Target, toxin CcdB from Stenotrophomonas (residues unprefixed): MAQYDVFKNPGRNPAIPYVVDVQSPSLDGYHRRMVVPLVLRAALQDIHHPTLNPLFVIERKQCVLHPLEMVSVPASKLGEPLHSLSAHANTLMDAIDMLISQT

Starting antibody Fv (heavy chain H:, light chain L:, each numbered sequentially): VH: EVKLVESGGGLVKPGGSLKLSCAASGFSLEDYSTSWVRQTADKRLEWVASISIEDIPVYSGSVKGRFTISRDIARNILYLQMSSLRSEDTAMYYCARADPTSLKLDYWGQGTLVTVSA VL: DVVVTQTPLSLPVSLGDQASISCRSSQSLLIAEGYNLLEWYLQKPGQSPKLLIYKASERESGVPDRFSGSGSGTDFTLKISRVEAEDLGVYYCFQNLYYPLTFGGGTKLEIK

All complexes were modelled and all binding outcomes predicted from them, not measured.

## Trial 1

H:V58I with L:A32P made little difference to predicted binding, so the starting design remained the template, the best design so far. In CDR-H2, H:Ile58 met Ala42 and Gln45 as valine had. In CDR-L1, L:Pro32 stayed against Phe56 and His88 but lost the backbone hydrogen bond to His88, consistent with proline's lack of an amide hydrogen.

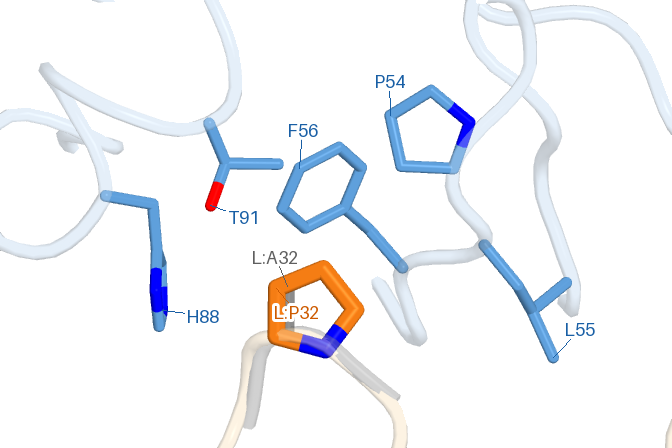
L:A32P beside Phe56 and His88, with the old side chain gray, the new one orange and target residues blue. Throughout, dashed lines are the polar contacts of just the one model drawn; the description keeps to bonds found in a majority of the models.

## Trial 2

The binder with L:E33N and L:Y35F, both in CDR-L1, was expected to bind more avidly than the template, and replaced it. L:Asn33 kept glutamate's Phe56 contact and hydrogen bond to the Val57 backbone, and also settled against Val57. L:Tyr35 had grazed Val57, whereas phenylalanine made no lasting contact. L:Ala32 exchanged its packing against His88 for a backbone-to-backbone hydrogen bond with Leu55, and H:Glu54 gained a salt bridge to Lys61. A short, neutral amide may fit this target strand better, although neither mutation was tested alone.

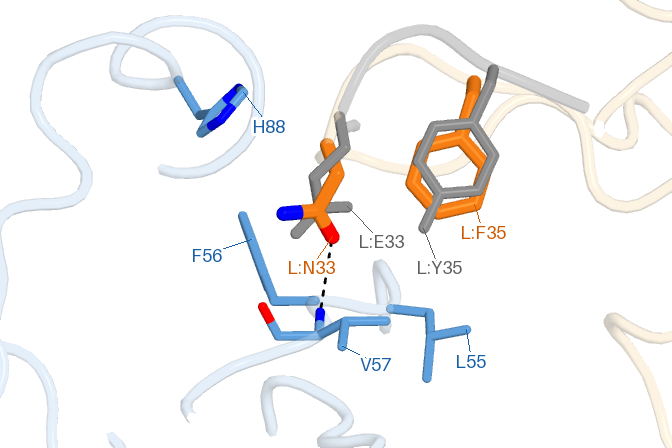
L:E33N and L:Y35F near Leu55, Phe56 and Val57.

## Trial 3

Introducing L:A32W and L:L97D greatly decreased predicted affinity. L:Ala32 had lain against Phe56, its backbone bonded to Leu55 and His88, while L:Leu97 in CDR-L3 had touched Leu55 and made a backbone hydrogen bond to Arg41. The variant could not be placed reliably on the target. Crowding by tryptophan and a charge beside nonpolar Leu55 were both plausible causes.

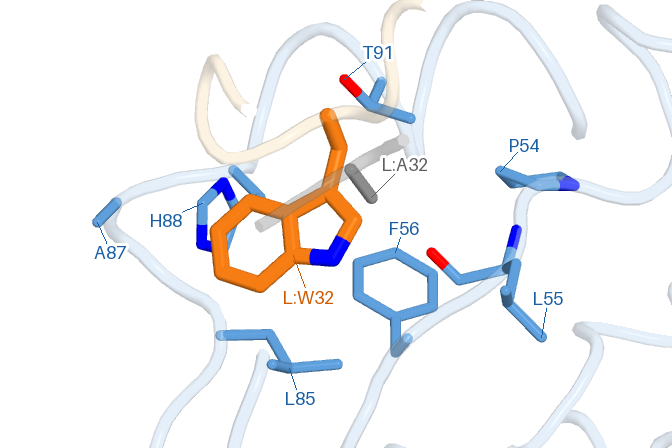
L:A32W laid onto the earlier design's pose, near Leu55, Phe56 and His88.

## Trial 4

When H:P100D and L:Y99K were assessed, the binder was predicted to underperform the template by a wide margin. In CDR-H3, H:Pro100 had contacted Arg60 and bonded through its backbone to Gln62; aspartate only skimmed these and Val57. In CDR-L3, L:Tyr99 had rested against Arg41 and Gln45 and hydrogen-bonded to Arg41; lysine instead bonded to the backbone of Arg41 and Leu44. The binder shifted, losing CDR-H2 contacts with Ala42 and Gln45, and the two mutations' effects could not be separated.

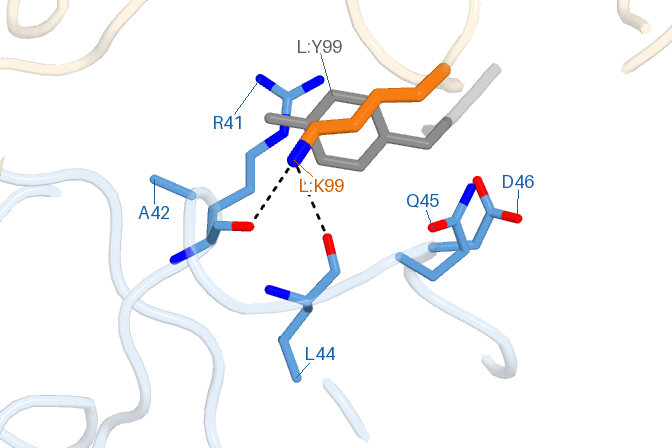
L:Y99K with Arg41, Leu44 and Gln45.

## Trial 5

L:Y99N alone was a loss for predicted binding. Asparagine gave up tyrosine's interactions with Arg41 and merely brushed Gln45 and Asp46. CDR-H3 gained contacts, but H:Ile56 and H:Val58 both left Ala42. A small amide probably could not replace the reach and broad surface of the aromatic ring.

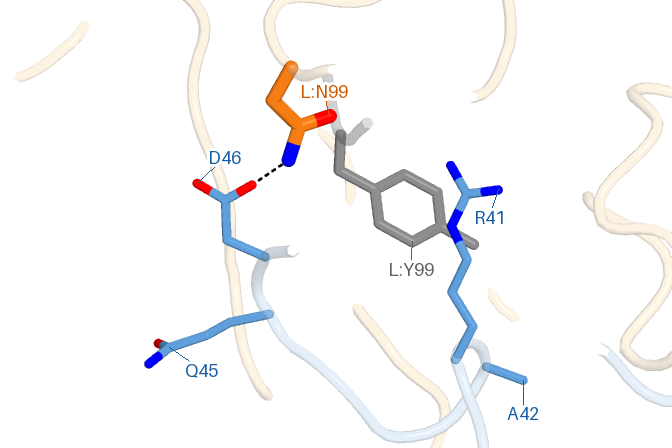
L:Y99N with Arg41, Gln45 and Asp46.

## Trial 6

With H:P100G, the binder was expected to hold the target more tightly, and it became the new template. Glycine retained neither of proline's contacts with Arg60 and Gln62, and the salt bridge from H:Glu54 to Lys61 disappeared. However, neighbouring H:Thr101 now lay against Val57 and Arg60, and H:Ile56 reached Ala43. Removing the rigid ring may have let CDR-H3 present its threonine more favorably.

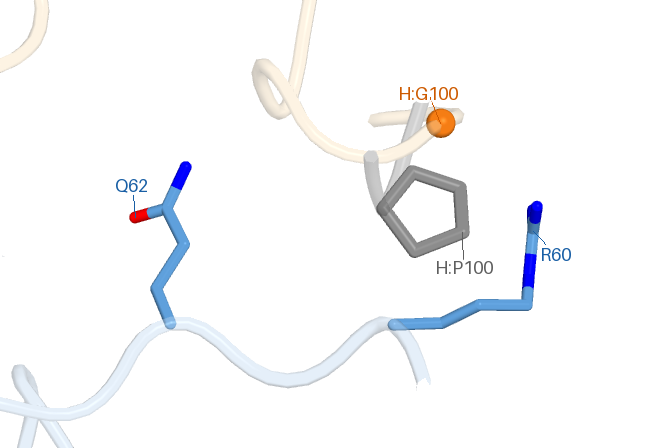
H:P100G beside Arg60 and Gln62.

## Trial 7

Introducing H:E54K and L:Y98I sharply lowered computed affinity. In CDR-H2, H:Glu54 had contacted Leu40, whereas lysine met Ala43. In CDR-L3, isoleucine lost the contact of L:Tyr98 with His48. The binder moved, separating H:Ile56 and H:Val58 from Ala42 while H:Ser52 and H:Ile53 engaged that helix instead. Charge reversal near Lys61, loss of the aromatic ring, or both may have been responsible.

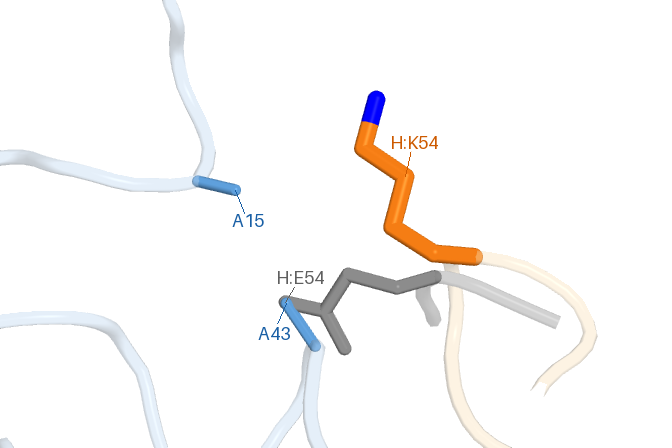
H:E54K near Ala15 and Ala43, with the old binder laid onto the new pose.

## Trial 8

Assessed together, L:I31V and L:N33R left the binder far behind the template in predicted binding. In CDR-L1, L:Ile31 had leaned on Leu55, and L:Asn33 had touched Val57 and bonded to its backbone. No dependable arrangement emerged for the variant. Valine offers less nonpolar surface, and arginine may have been too long to lie along the strand, but these remained conjectures.

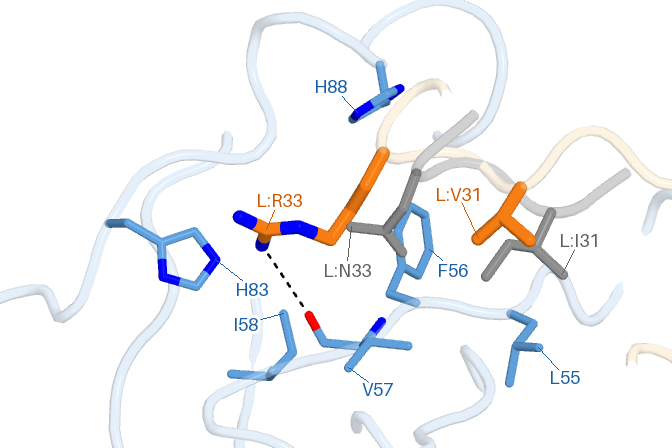
L:N33R and L:I31V with Leu55, Phe56 and Val57.

## Trial 9

L:N96L amounted to a large loss for modelled binding. In CDR-L3, L:Asn96 had hydrogen-bonded to Arg41 through both backbone and side chain; leucine kept only the backbone bond. H:Thr101 lost Val57 and a backbone bond to Gln62, and L:Phe35 lost a Val57 contact present in the template. A new salt bridge from H:Asp99 to Arg60 did not compensate. Since leucine is similar in size, the result suggested that Arg41 needed a polar partner here.

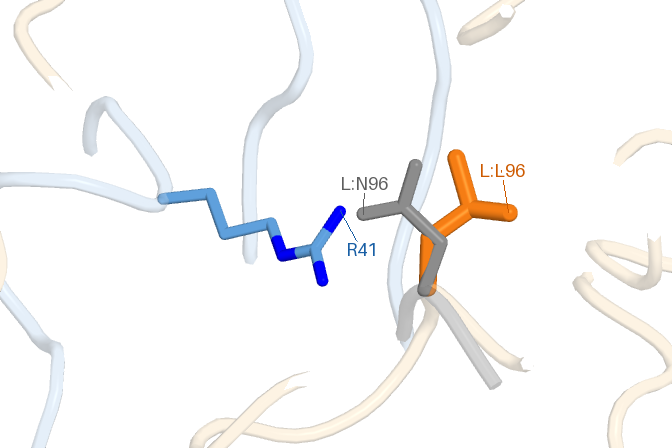
L:N96L beside Arg41.

## Trial 10

The binder carrying H:I56M and H:T101K was expected to bind far less avidly than the template. H:Ile56 had covered Ala42 and Ala43, while H:Thr101 had contacted Val57 and Arg60 and bonded through its backbone to Gln62. The variant's placement was too uncertain to assign contacts. Lysine may have been repelled by Arg60, or flexible methionine may have fitted the alanines poorly.

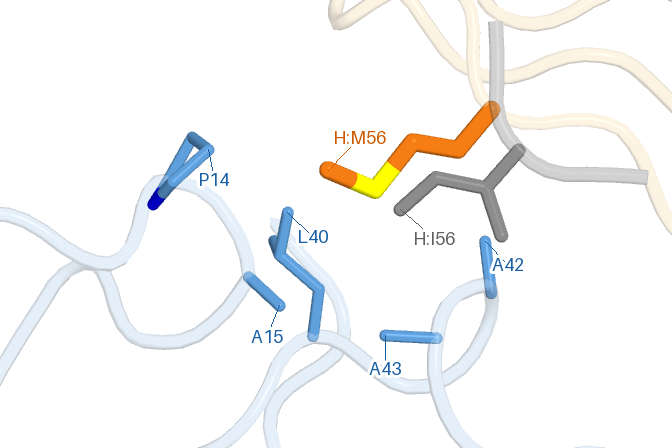
H:I56M with Leu40, Ala42 and Ala43.

## Trial 11

Introducing H:E54I alone markedly decreased predicted affinity. Isoleucine preserved the Leu40 contact and added Pro14 and Ala15. Elsewhere, the backbone hydrogen bonds from H:Pro57 to Gln45 and from H:Thr101 to Gln62 vanished, as did the packing of L:Asn33 against Val57. Extra nonpolar contact apparently came at the expense of the wider fit. Glutamate's charge may also have helped near Lys61, although this template had no salt bridge there.

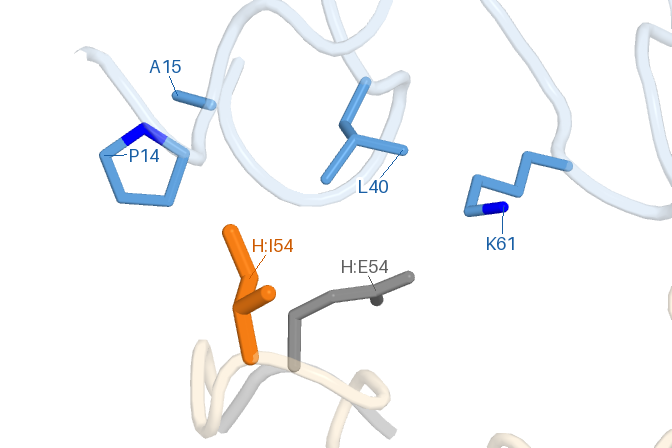
H:E54I with Pro14, Ala15, Leu40 and Lys61.

## Trial 12

On assessment of L:N33L with L:Y98F, the binder was predicted to fall far short of the template. L:Leu33 touched Phe56, Val57 and His88 but could not make asparagine's hydrogen bond to the Val57 backbone. Lacking the hydroxyl, L:Phe98 left His48 and only grazed Arg41. H:Thr101 also parted from Val57 and Arg60. Each mutation removed a polar group, and either removal could have mattered.

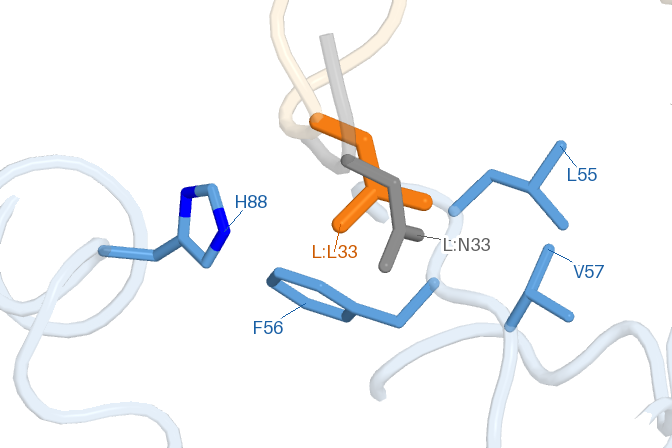
L:N33L with Phe56, Val57 and His88.

## Trial 13

L:I31M was a setback for computed binding. Methionine contacted Leu55 just as isoleucine had, so the local contacts did not explain the result. Farther away, H:Thr101 lost Val57, Arg60 and Gln62, while H:Glu54 regained its salt bridge to Lys61. Branched isoleucine may have seated the binder in a way that better suited CDR-H3.

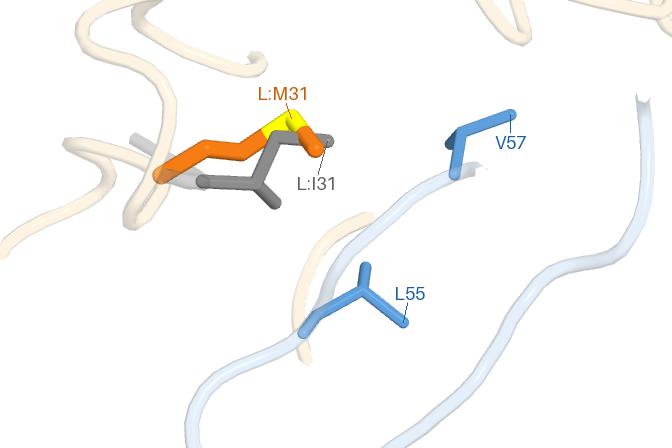
L:I31M beside Leu55 and Val57.

## Trial 14

The binder with H:Y59D and L:N33L was expected to bind much more weakly than the template. In CDR-H2, H:Tyr59 had only skimmed Gln45, and aspartate found no stable partner. L:Leu33 met Phe56 and His88 but again lacked the bond to Val57. The backbone bonds from L:Ala32 to Leu55 and from H:Pro57 to Gln45 were also lost. The recurrence cast suspicion on leucine without isolating its effect.

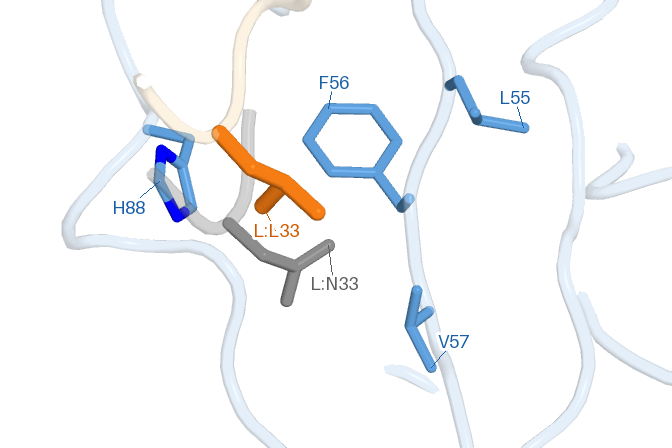
L:N33L near Leu55, Phe56, Val57 and His88.

## Trial 15

Introducing L:L97Y increased predicted affinity, and the mutation was carried forward into the template. Like leucine, tyrosine lay against Leu55 and bonded through its backbone to Arg41. The differences arose in CDR-L1, where L:Ile31 reached Val57 and L:Asn33 moved its packing from Val57 to His88 while keeping its hydrogen bond. The larger ring may have covered Leu55 more fully and adjusted the neighbouring loop.

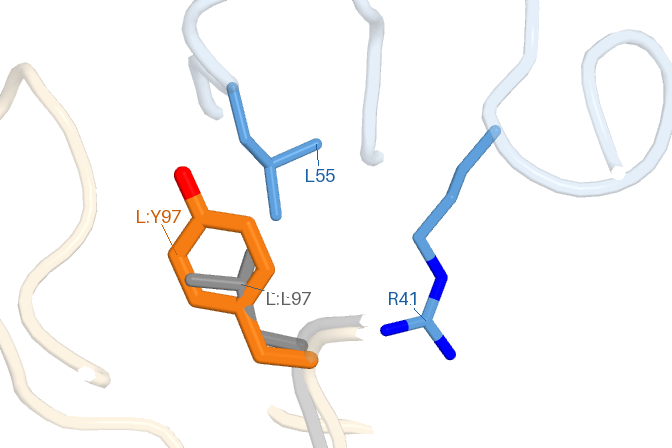
L:L97Y with Arg41 and Leu55.

## Trial 16

When H:E54L and L:N33L were assessed, the binder heavily underperformed the template in predicted binding. H:Glu54 had touched Leu40, and L:Asn33 had contacted Phe56 and His88 while bonding to the Val57 backbone. No trustworthy complex was obtained. The result agreed with earlier losses involving nonpolar residues at these positions, but could not be assigned to either.

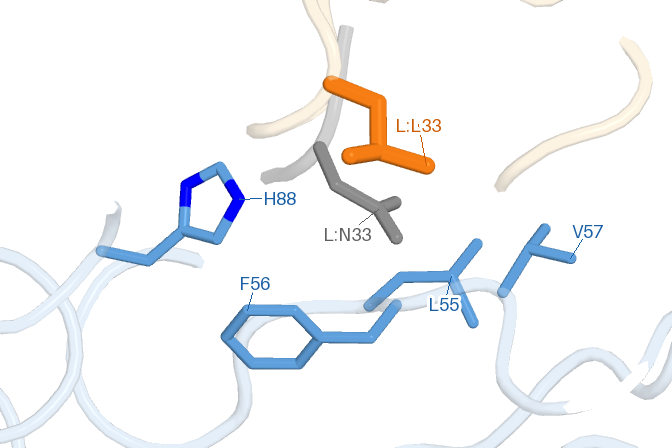
L:N33L laid onto the earlier design's pose, near Phe56, Val57 and His88.

## Final design and target preferences

The best design came from trial 15 and combined H:P100G, L:E33N, L:Y35F and L:L97Y. Its interface was modelled with confidence, and its predicted binding was far better than that of the starting Fv.

Final sequence: VH: EVKLVESGGGLVKPGGSLKLSCAASGFSLEDYSTSWVRQTADKRLEWVASISIEDIPVYSGSVKGRFTISRDIARNILYLQMSSLRSEDTAMYYCARADGTSLKLDYWGQGTLVTVSA VL: DVVVTQTPLSLPVSLGDQASISCRSSQSLLIANGFNLLEWYLQKPGQSPKLLIYKASERESGVPDRFSGSGSGTDFTLKISRVEAEDLGVYYCFQNYYYPLTFGGGTKLEIK

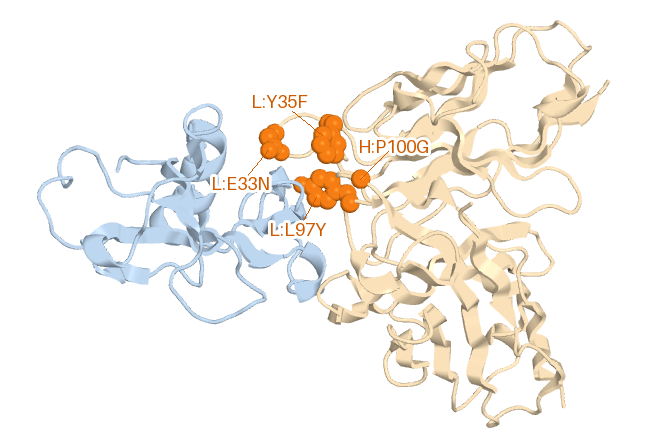
The whole final complex, with the target pale blue, the binder pale orange and side chains that differ from the start as orange spheres.

Along the target strand from Leu55 to Val57, the predictions favored nonpolar cover combined with hydrogen bonds to the backbone. Branched L:Ile31 and aromatic L:Phe35 and L:Tyr97 supplied the cover, while small L:Ala32 and short, polar L:Asn33 supplied the bonds. At Arg41 they favored the amide of L:Asn96 and the hydrogen-bonding aromatic side chain of L:Tyr99, with L:Tyr98 nearby against His48. In the heavy chain, the preferred arrangement placed acidic H:Glu54 by Leu40, branched H:Ile56 and H:Val58 over Ala42, and the H:Pro57 backbone at Gln45. Flexible H:Gly100 preceded a compact H:Thr101, which met Val57 and Arg60 and joined H:Leu103 at Gln62.

Single mutations argued against nonpolar replacements for H:Glu54 or L:Asn96, a small amide in place of L:Tyr99, and methionine in place of L:Ile31. Paired mutations argued less firmly against tryptophan at L:32, leucine or arginine at L:33, an acid at L:97, loss of L:Tyr98, and lysine at H:54 or H:101. Overall, the predictions favored added nonpolar surface only where the existing hydrogen bonds survived.